# Refining an Antibody Against Ribosomal Protein uL22, One Mutation at a Time

The target is bacterial uL22, a protein of the large ribosomal subunit. The binder is an antibody Fv, a paired heavy and light variable domain. Nothing here was tested at the bench: the structures are computed, and each effect is called from how a structure prediction model scores the interface.

Target sequence: MEARAYLRNARIAPRKVQIVLDLIRNKPVDIALATLELTPKAASPMVAKLLKSAMANAENNHNMNKDDLYVSECFVCPGPIMKRVMPRAQGRAFRILKRTSHITLVVKEKE

Starting design, heavy then light chain: VH: EVQLVESGGGLVKPGGSLKLSCAASGFTDDDPRMSWVRQTPEKRLELVAHIREKRGRIYYPDTVKGRFTISRDNAKNTLYLQMSSLKSEDTAMYYCTRDMEFYRVPEYWGQGTTLTVSS VL: DIVMTQSHKFMSTSVGDRVSITCKASQDIMYGLAWYQQRPGQSPKLLIYSARLRHTGVPDRFTGSGSGTDFTFTISSVQAEDLAVYYCQQFYTRKYTFGGGTKLEIK

Backbone model:
């Protein structure tokens, strides 16, 4: 039995998310939350919020026990690339590419 | 506002039985993780049992497994600890606790009730 | 079991001083640590969780630090009401365990 949470079109590059996900893979959910709250990375707050959503889904929709949950899978896929125009001197502009991410967390009860 | 009140402590002979109660009030969360934590005469704190009300999820450390039973009456909002085969090592102040929502960390503590096991 | 060791059973200090209490885990527990205050005649009160995060309503003078196996609890400017026994607790496993306590005496 497993529960999932998804965050699509997160405004953060996939590599920045992957670094944070590697810290919590296979950890008990409360240790994972502690790690995220204390990790000063841009992705940490959004991954922590997503983990809380996965825990709530596990409890409310799958009747799982939050006491026994661990992060069984966590991954990021590239989302759409957002093109932003930045003004330059003399009225010229150029494009900046802003990457987005699709983030998935999966939690399971540990035996 | 938020209150946990333990009762049922007393003096019991070795091998005896006793049931502790914890009345809970003032909580808005409908599925808290609750525990019994004891403080020995040497002032050591030890987890005795915890329960998650929904689905009756229960944990016991080996020191009390098979001898102690934690339970909850949802209608009365009361936590229980049924203790049997009591030993002198079980002498302690027993606290009823409620954990933080996302952490196995006792957030709220009652005032405690004392169990003494002696012959 | 994960053994939590507080090497000092007693510490003496004065109002206004900075004091630090240590706690050592028998294995790596990452940030899975909490700190409690137990005043005389009272039950324990949660001060710090996740090694470094203050619980709601806890004054700024109480801070936690460390990770892994070595943890420190600091009171930046001791008040008279800080007379208490301080306990650390690991929550890395379901069988959470407590340190033996450090009694802070004022003056």
């Amino acid at each position: 039995m497993e529960a999932r949470a998804y965050l699509r079109n997160a405004r953060i590059a996939p590599r920045k998310v992957q670094i944070v996900l590697d810290l919590i893979r296979n950890k008990p959910v409360d240790i994972a939350l502690a790690t995220l709250e204390l990790t000063p990375k841009a992705a940490s707050p959004m991954v922590a919020k997503l983990l809380k959503s996965a825990m709530a889904n596990a409890e409310n929709n799958h009747n799982m026990n939050k006491d026994d949950l661990y992060v069984s899978e966590c991954f990021v896929c590239p989302g759409p690339i957002m093109k932003r125009v930045m003004p330059r001197a003399q009225g010229r502009a150029f494009r900046i590419l802003k990457r987005t991410s699709h983030i998935t967390l999966v939690v399971k009860e540990k035996e | 506002e938020v209150q946990l009140v333990e009762s049922g402590g007393g003096l019991v002979k070795p091998g005896g039985s006793l049931k502790l109660s914890c009345a809970a009030s003032g909580f808005t969360d409908d599925d808290p993780r609750m525990s019994w934590v004891r403080q020995t005469p040497e002032k050591r704190l030890e987890l005795v049992a915890h329960i998650r009300e929904k689905r009756g999820r229960i944990y016991y450390p080996d020191t009390v497994k098979g001898r102690f039973t934690i339970s909850r009456d949802n209608a009365k909002n009361t936590l229980y600890l049924q203790m049997s085969s009591l030993k002198s090592e079980d002498t302690a102040m027993y606290y009823c606790t409620r954990d933080m929502e996302f952490y196995r960390v006792p957030e709220y503590w009652g005032q405690g009730t004392t169990l003494t096991v002696s012959s | 079991d994960i053994v939590m060791t507080q090497s000092h059973k007693f510490m003496s200090t004065s109002v206004g001083d900075r004091v630090s209490i240590t706690c050592k885990a028998s294995q790596d527990i990452m940030y899975g640590l909490a700190w409690y205050q137990q005043r005389p005649g009272q039950s324990p009160k949660l001060l710090i969780y996740s090694a470094r995060l203050r619980h709601t309503g806890v004054p700024d003078r109480f801070t936690g630090s460390g990770s892994g196996t070595d943890f420190t609890f600091t009171i930046s400017s001791v008040q008279a009401e800080d007379l208490a026994v301080y306990y650390c607790q690991q929550f890395y496993t379901r069988k959470y365990t407590f340190g033996g306590g450090t009694k802070l005496e004022i003056k």

Binder residues carry the prefix H: or L:, and residues without a prefix belong to the target. Numbering runs sequentially along each chain.

In the starting model, the antibody sits on a mostly helical surface with a greasy strip and a charged rim. H:F102 packs against L33, K52 and M55, while H:Y103 covers D30, L33 and A34 and hydrogen-bonds to E37. The light chain extends this contact: L:M30, L:F91 and L:Y92 meet I31, and L:Y31, L:R52 and L:L53 gather around L38. Around them sit charge pairs: H:R33 with D67, H:R52 with E59, H:R104 with D30, and L:R94 with D68. H:R55 and H:R57 reach the loop at N63 to N65, and H:R57 also pairs with E109.

Each trial makes one mutation in the template, meaning the best design so far. A mutation is carried forward only if it outperforms that template in silico.

## Trial 1: L:I29->M

L:I29->M, in CDR-L1, leaves predicted binding essentially unchanged, and the template stays. Isoleucine only grazes I31, and methionine does the same. Exchanging one greasy side chain for another at the edge of the contact probably changes too little to matter. H:R57 gains a salt bridge with D68 in this model, without a visible benefit.

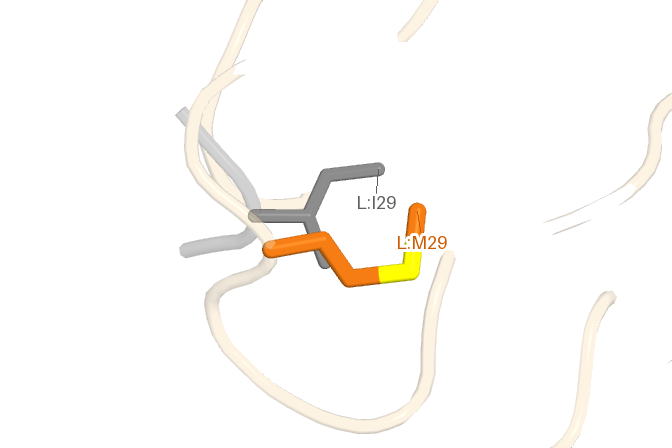
L:I29->M in close-up, with the old side chain in gray and the new one in orange; no target residue is close enough to be drawn. Here and below, any dashes link polar atoms that lie close in one sampled model; a bond that most other predictions lack is treated as absent in the text.

## Trial 2: H:R55->H

H:R55->H, in CDR-H2, performs on a par with the template in silico, so arginine is kept. The arginine packs on N63; the histidine packs on E59, N63 and N65. The extra contacts bring no predicted gain, and they don't explain why.

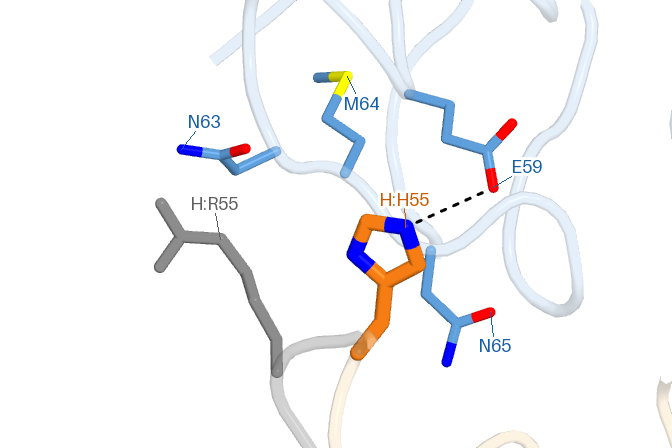
H:R55->H beside target residues E59, N63, M64 and N65.

## Trial 3: H:R55->K

H:R55->K tests the same position with another positively charged side chain, and predicted binding again holds level. The template is unchanged. Lysine still packs on N63, adds packing on E59, and hydrogen-bonds to E59's backbone. Since the positive charge is preserved, a similar result is plausible.

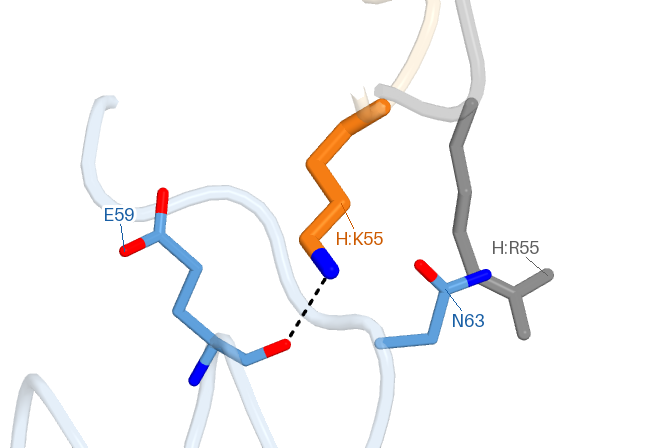
H:R55->K beside target residues E59 and N63.

## Trial 4: H:Y103->A

H:Y103->A, in CDR-H3, neither outperforms nor underperforms the template in silico, which is surprising for so large a cut. Tyrosine packs on D30, L33 and A34 and hydrogen-bonds to E37; alanine only brushes D30. H:R104 now packs on D67, which may offset part of the loss, but the contacts don't settle the matter. Tyrosine stays in the template.

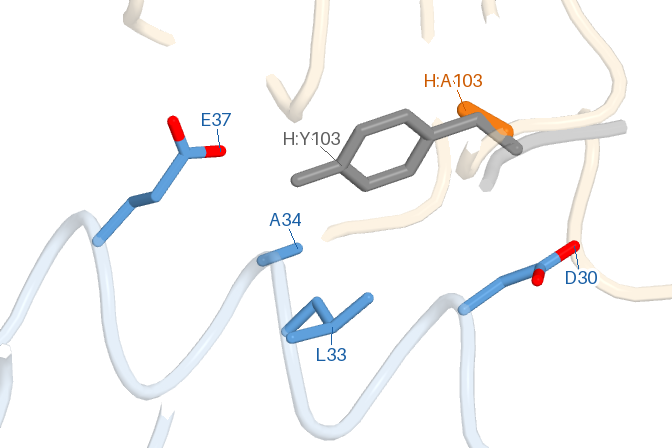
H:Y103->A beside target residues D30, L33, A34 and E37.

## Trial 5: H:F102->R

H:F102->R, also in CDR-H3, gives predicted binding about equal to the template's, and phenylalanine is retained. The aromatic ring packs on L33, K52 and M55. Arginine keeps only the packing on K52, whose like charge lies close by. The model also loses the salt bridge from H:R52 to E59 and H:Y103's packing on L33, while H:R52 gains packing on D67. These changes look unfavorable on paper, so the level result remains unexplained.

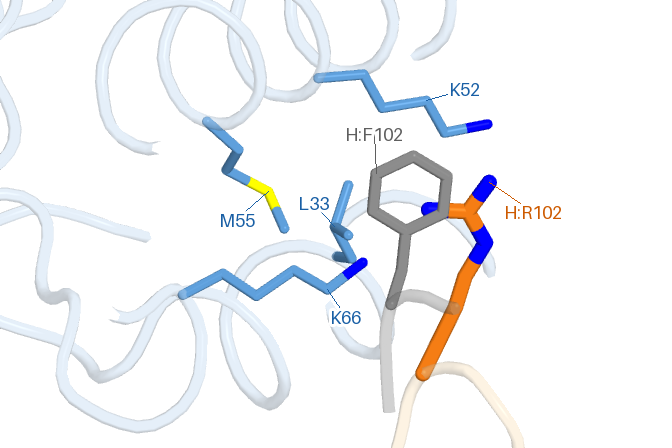
H:F102->R beside target residues L33, K52, M55 and K66.

## Trial 6: H:R57->L

H:R57->L, in CDR-H2, makes no clear difference to predicted binding, and the template is not replaced. Arginine packs on N65, hydrogen-bonds to the backbone of N63 and forms a salt bridge with E109. Leucine keeps the packing on N65 but, being nonpolar, cannot replace the polar contacts. Their loss without a penalty suggests that they contribute little here.

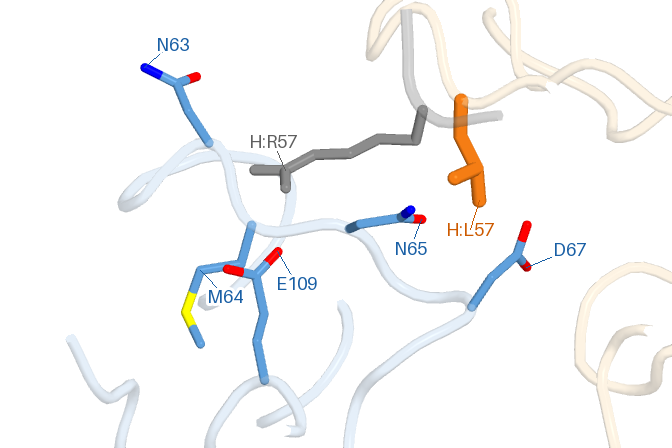
H:R57->L beside target residues N63, M64, N65, D67 and E109.

## Trial 7: L:Y92->N

L:Y92->N, in CDR-L3, matches the template in silico, so tyrosine remains. Tyrosine packs on I31, whereas the smaller, polar asparagine hardly reaches it. Neighboring L:M30 and L:F91 also contact I31 in the template, which may be why this site tolerates the change.

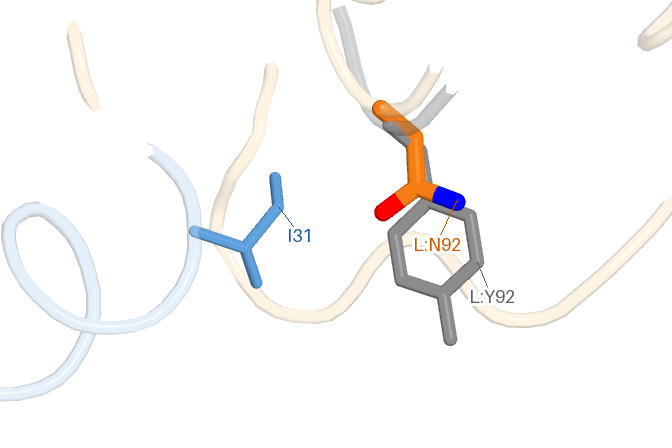
L:Y92->N beside target residue I31.

## Trial 8: L:Y31->K

L:Y31->K, in CDR-L1, underperforms the template by a wide margin in silico and is dropped. Tyrosine packs on L38. With lysine there, the model no longer places the antibody reliably, so no new contacts can be read. A likely factor is the replacement of an aromatic ring by a charged chain beside a greasy leucine.

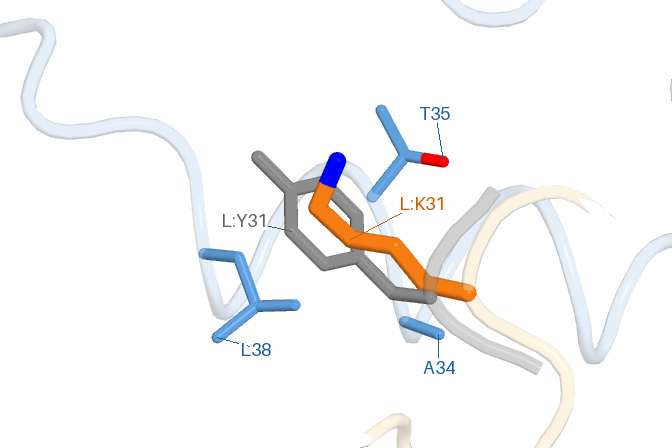
L:Y31->K beside target residues A34, T35 and L38.

## Trial 9: H:R104->Y

H:R104->Y, in CDR-H3, makes predicted binding far weaker, and arginine is kept. Arginine forms a salt bridge with D30 and hydrogen-bonds to the backbone of D67. The tyrosine version yields no trustworthy placement, so its contacts cannot be compared. Tyrosine lacks the positive charge needed to pair with D30, which may account for much of the drop.

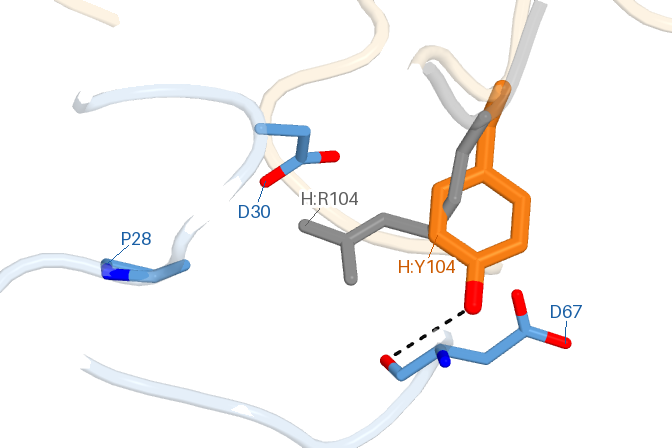
H:R104->Y beside target residues P28, D30 and D67.

## Trial 10: L:R94->Y

L:R94->Y, in CDR-L3, scores level with the template in silico, and the template carries on as before. Arginine's salt bridge with D68 disappears, and tyrosine makes no lasting contact of its own. This pairing therefore seems dispensable, at least when a neutral residue takes its place.

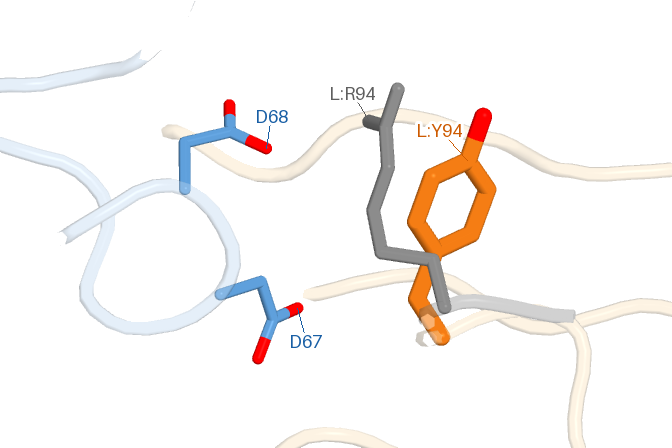
L:R94->Y beside target residues D67 and D68.

## Trial 11: H:R57->H

H:R57->H outperforms the template in silico and is carried forward. Arginine's salt bridge with E109 and hydrogen bond to the backbone of N63 give way to packing on M64 and N65 and a hydrogen bond to N65. Histidine can both pack and hydrogen-bond, which may suit this polar loop; leucine, which only packed on N65, brought no gain.

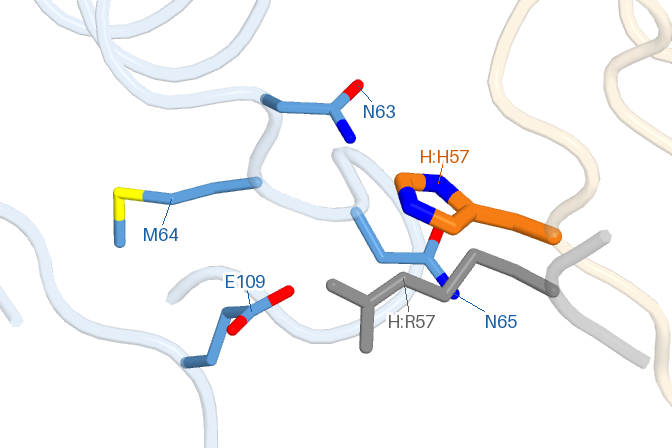
H:R57->H beside target residues N63, M64, N65 and E109.

## Trial 12: H:R55->N

H:R55->N, tried with H:H57 now in the template, leaves predicted binding about where it was and is not adopted. In this template H:R55 contacts E59, including its backbone, and hydrogen-bonds to N60. Asparagine instead packs on and hydrogen-bonds to N63. Elsewhere, H:R52 gains a salt bridge with D67 and H:K54 a hydrogen bond to N60, while L:Y31 loses its packing on T35. One plausible reading is that these gains and losses roughly cancel.

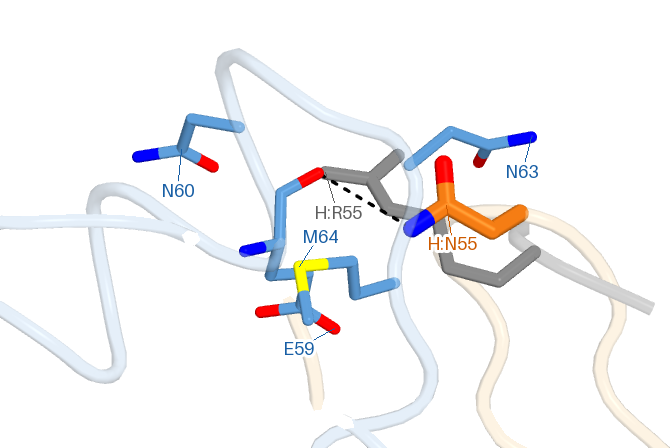
H:R55->N beside target residues E59, N60, N63 and M64.

## Trial 13: H:D99->R

H:D99->R, in CDR-H3, outperforms the template by a large margin in silico and joins it. The aspartate has no steady target contact; the arginine forms a salt bridge with D67. H:R33, which paired with D67 before, now pairs with E59, though K66 lies nearby with a like charge. H:H57 also gains a hydrogen bond to the backbone of N63. Replacing a negative charge with a positive one near an acidic patch is the likeliest source of the gain.

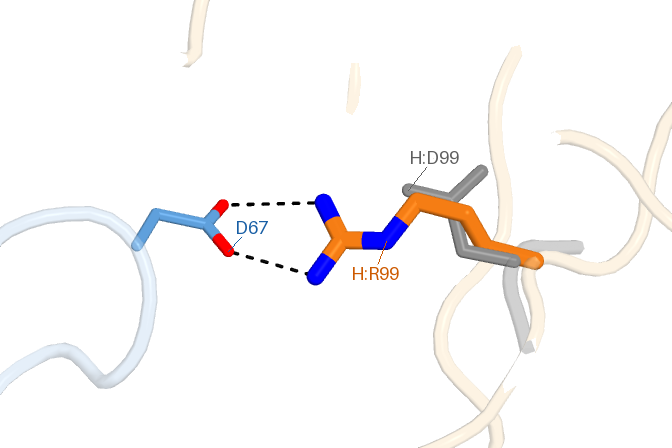
H:D99->R beside target residue D67.

## Trial 14: H:Y103->R

H:Y103->R leaves predicted binding far weaker than the template's, so tyrosine stays. The arginine forms a salt bridge with E37, and H:R104 gains one with D67, but the packing on D30, L33 and A34 is gone. Alanine lost most of that packing too, without a penalty in the earlier template, so lost packing alone is a poor explanation. A bulky charge set against greasy L33 and A34 may be the added problem.

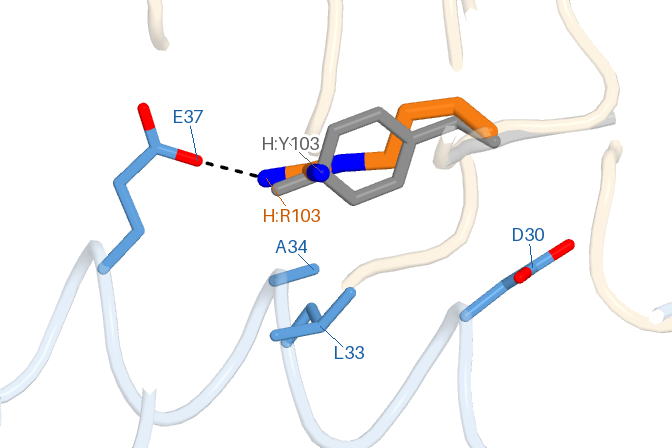
H:Y103->R beside target residues D30, L33, A34 and E37.

## Trial 15: L:L53->M

L:L53->M, in CDR-L2, produces no meaningful shift in predicted binding, and leucine stays. Leucine packs on E37 and L38; methionine keeps only L38. Both side chains are nonpolar and similar in size, which fits the flat result.

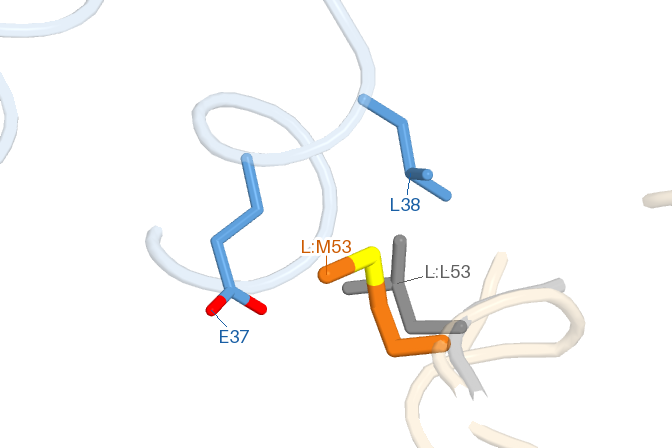
L:L53->M beside target residues E37 and L38.

## Trial 16: H:R55->G

H:R55->G gives stronger predicted binding than the template and is carried forward. Glycine gives up arginine's contacts with E59 and N60, but its own backbone now hydrogen-bonds to N63. H:H57 adds packing on N63, while H:R52 loses its salt bridge with E59 and H:D31 sits near that residue with a like charge. Removing a bulky side chain may let this loop approach N63 more closely, though that is only an inference.

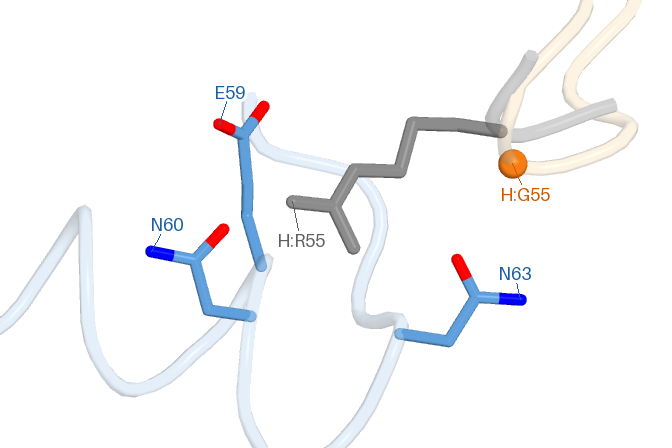
H:R55->G beside target residues E59, N60 and N63.

## Trial 17: L:R94->D

L:R94->D underperforms the template severely in silico and is rejected. A salt bridge with D68 becomes two negative charges facing each other. The contacts of H:G55 and H:H57 with N63 also vanish, while H:R52 gains packing on N65. Since neutral tyrosine was tolerated here in an earlier template, repulsion is a more likely cause than the missing salt bridge alone.

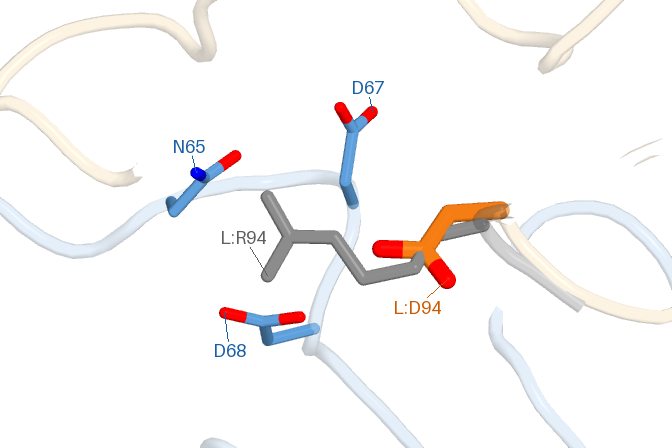
L:R94->D beside target residues N65, D67 and D68.

## Trial 18: L:R52->I

L:R52->I, in CDR-L2, weakens predicted binding, though less drastically than the previous mutation, and arginine is kept. Both side chains pack on L38, so the listed contacts do not explain the decline.

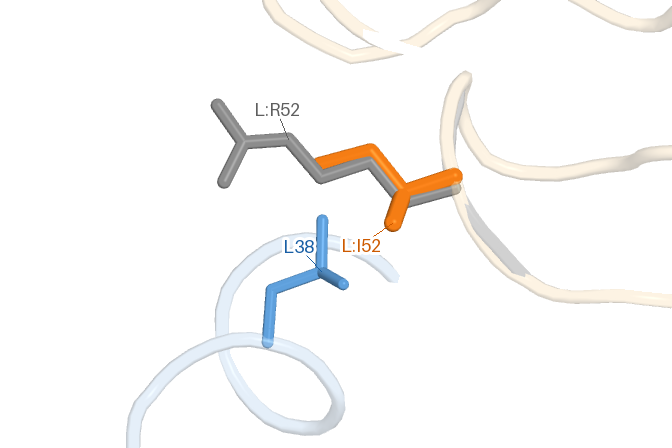
L:R52->I beside target residue L38.

## The final design

The best design combines H:R57->H, H:D99->R and H:R55->G. Its predicted binding is far stronger than the starting design's, and the model is confident of the interface.

Final design, heavy then light chain: VH: EVQLVESGGGLVKPGGSLKLSCAASGFTDDDPRMSWVRQTPEKRLELVAHIREKGGHIYYPDTVKGRFTISRDNAKNTLYLQMSSLKSEDTAMYYCTRRMEFYRVPEYWGQGTTLTVSS VL: DIVMTQSHKFMSTSVGDRVSITCKASQDIMYGLAWYQQRPGQSPKLLIYSARLRHTGVPDRFTGSGSGTDFTFTISSVQAEDLAVYYCQQFYTRKYTFGGGTKLEIK

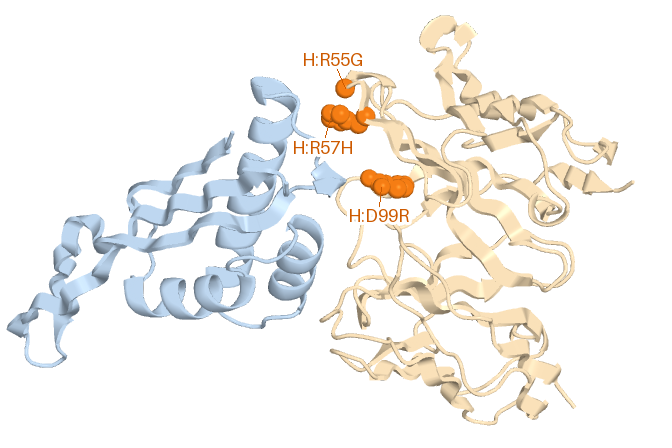
The whole final complex, with the target in pale blue, the binder in pale orange, and the side chains that differ from the start as orange spheres.

## What this target wants from a binder

The predictions favor positive charge opposite the acidic residues D30 and D67. H:R99 pairs with D67, and its arrival brings the largest predicted gain. H:R104 pairs with D30 and should stay arginine on present evidence, since tyrosine there is predicted to be far worse. Near D68, L:R94 can become neutral without a clear predicted cost, but a negative charge should be avoided.

The loop around N63 to N65 favors compact or polar contacts over long arginines. At H:57, histidine is predicted to beat arginine, while leucine merely matches it. At H:55, glycine is the only replacement that helps; histidine, lysine and asparagine make no clear difference. Glycine was tried after the other changes, however, so its benefit may depend on them.

The greasy strip from I31 to L38 calls for uncharged side chains at its most sensitive points. L:Y31 should stay aromatic rather than become lysine, and H:Y103 should not become arginine, even though alanine is tolerated there. A nonpolar residue suits L:L53, where leucine and methionine perform alike. This is no blanket rule: L:R52 also packs on L38, yet isoleucine is predicted to be worse.

Finally, contact lists are an imperfect guide. H:F102 and L:Y92 pack on the target, yet the single replacement tried at each costs little in silico. These positions may offer room for change, but only laboratory work can show whether any of these designs binds.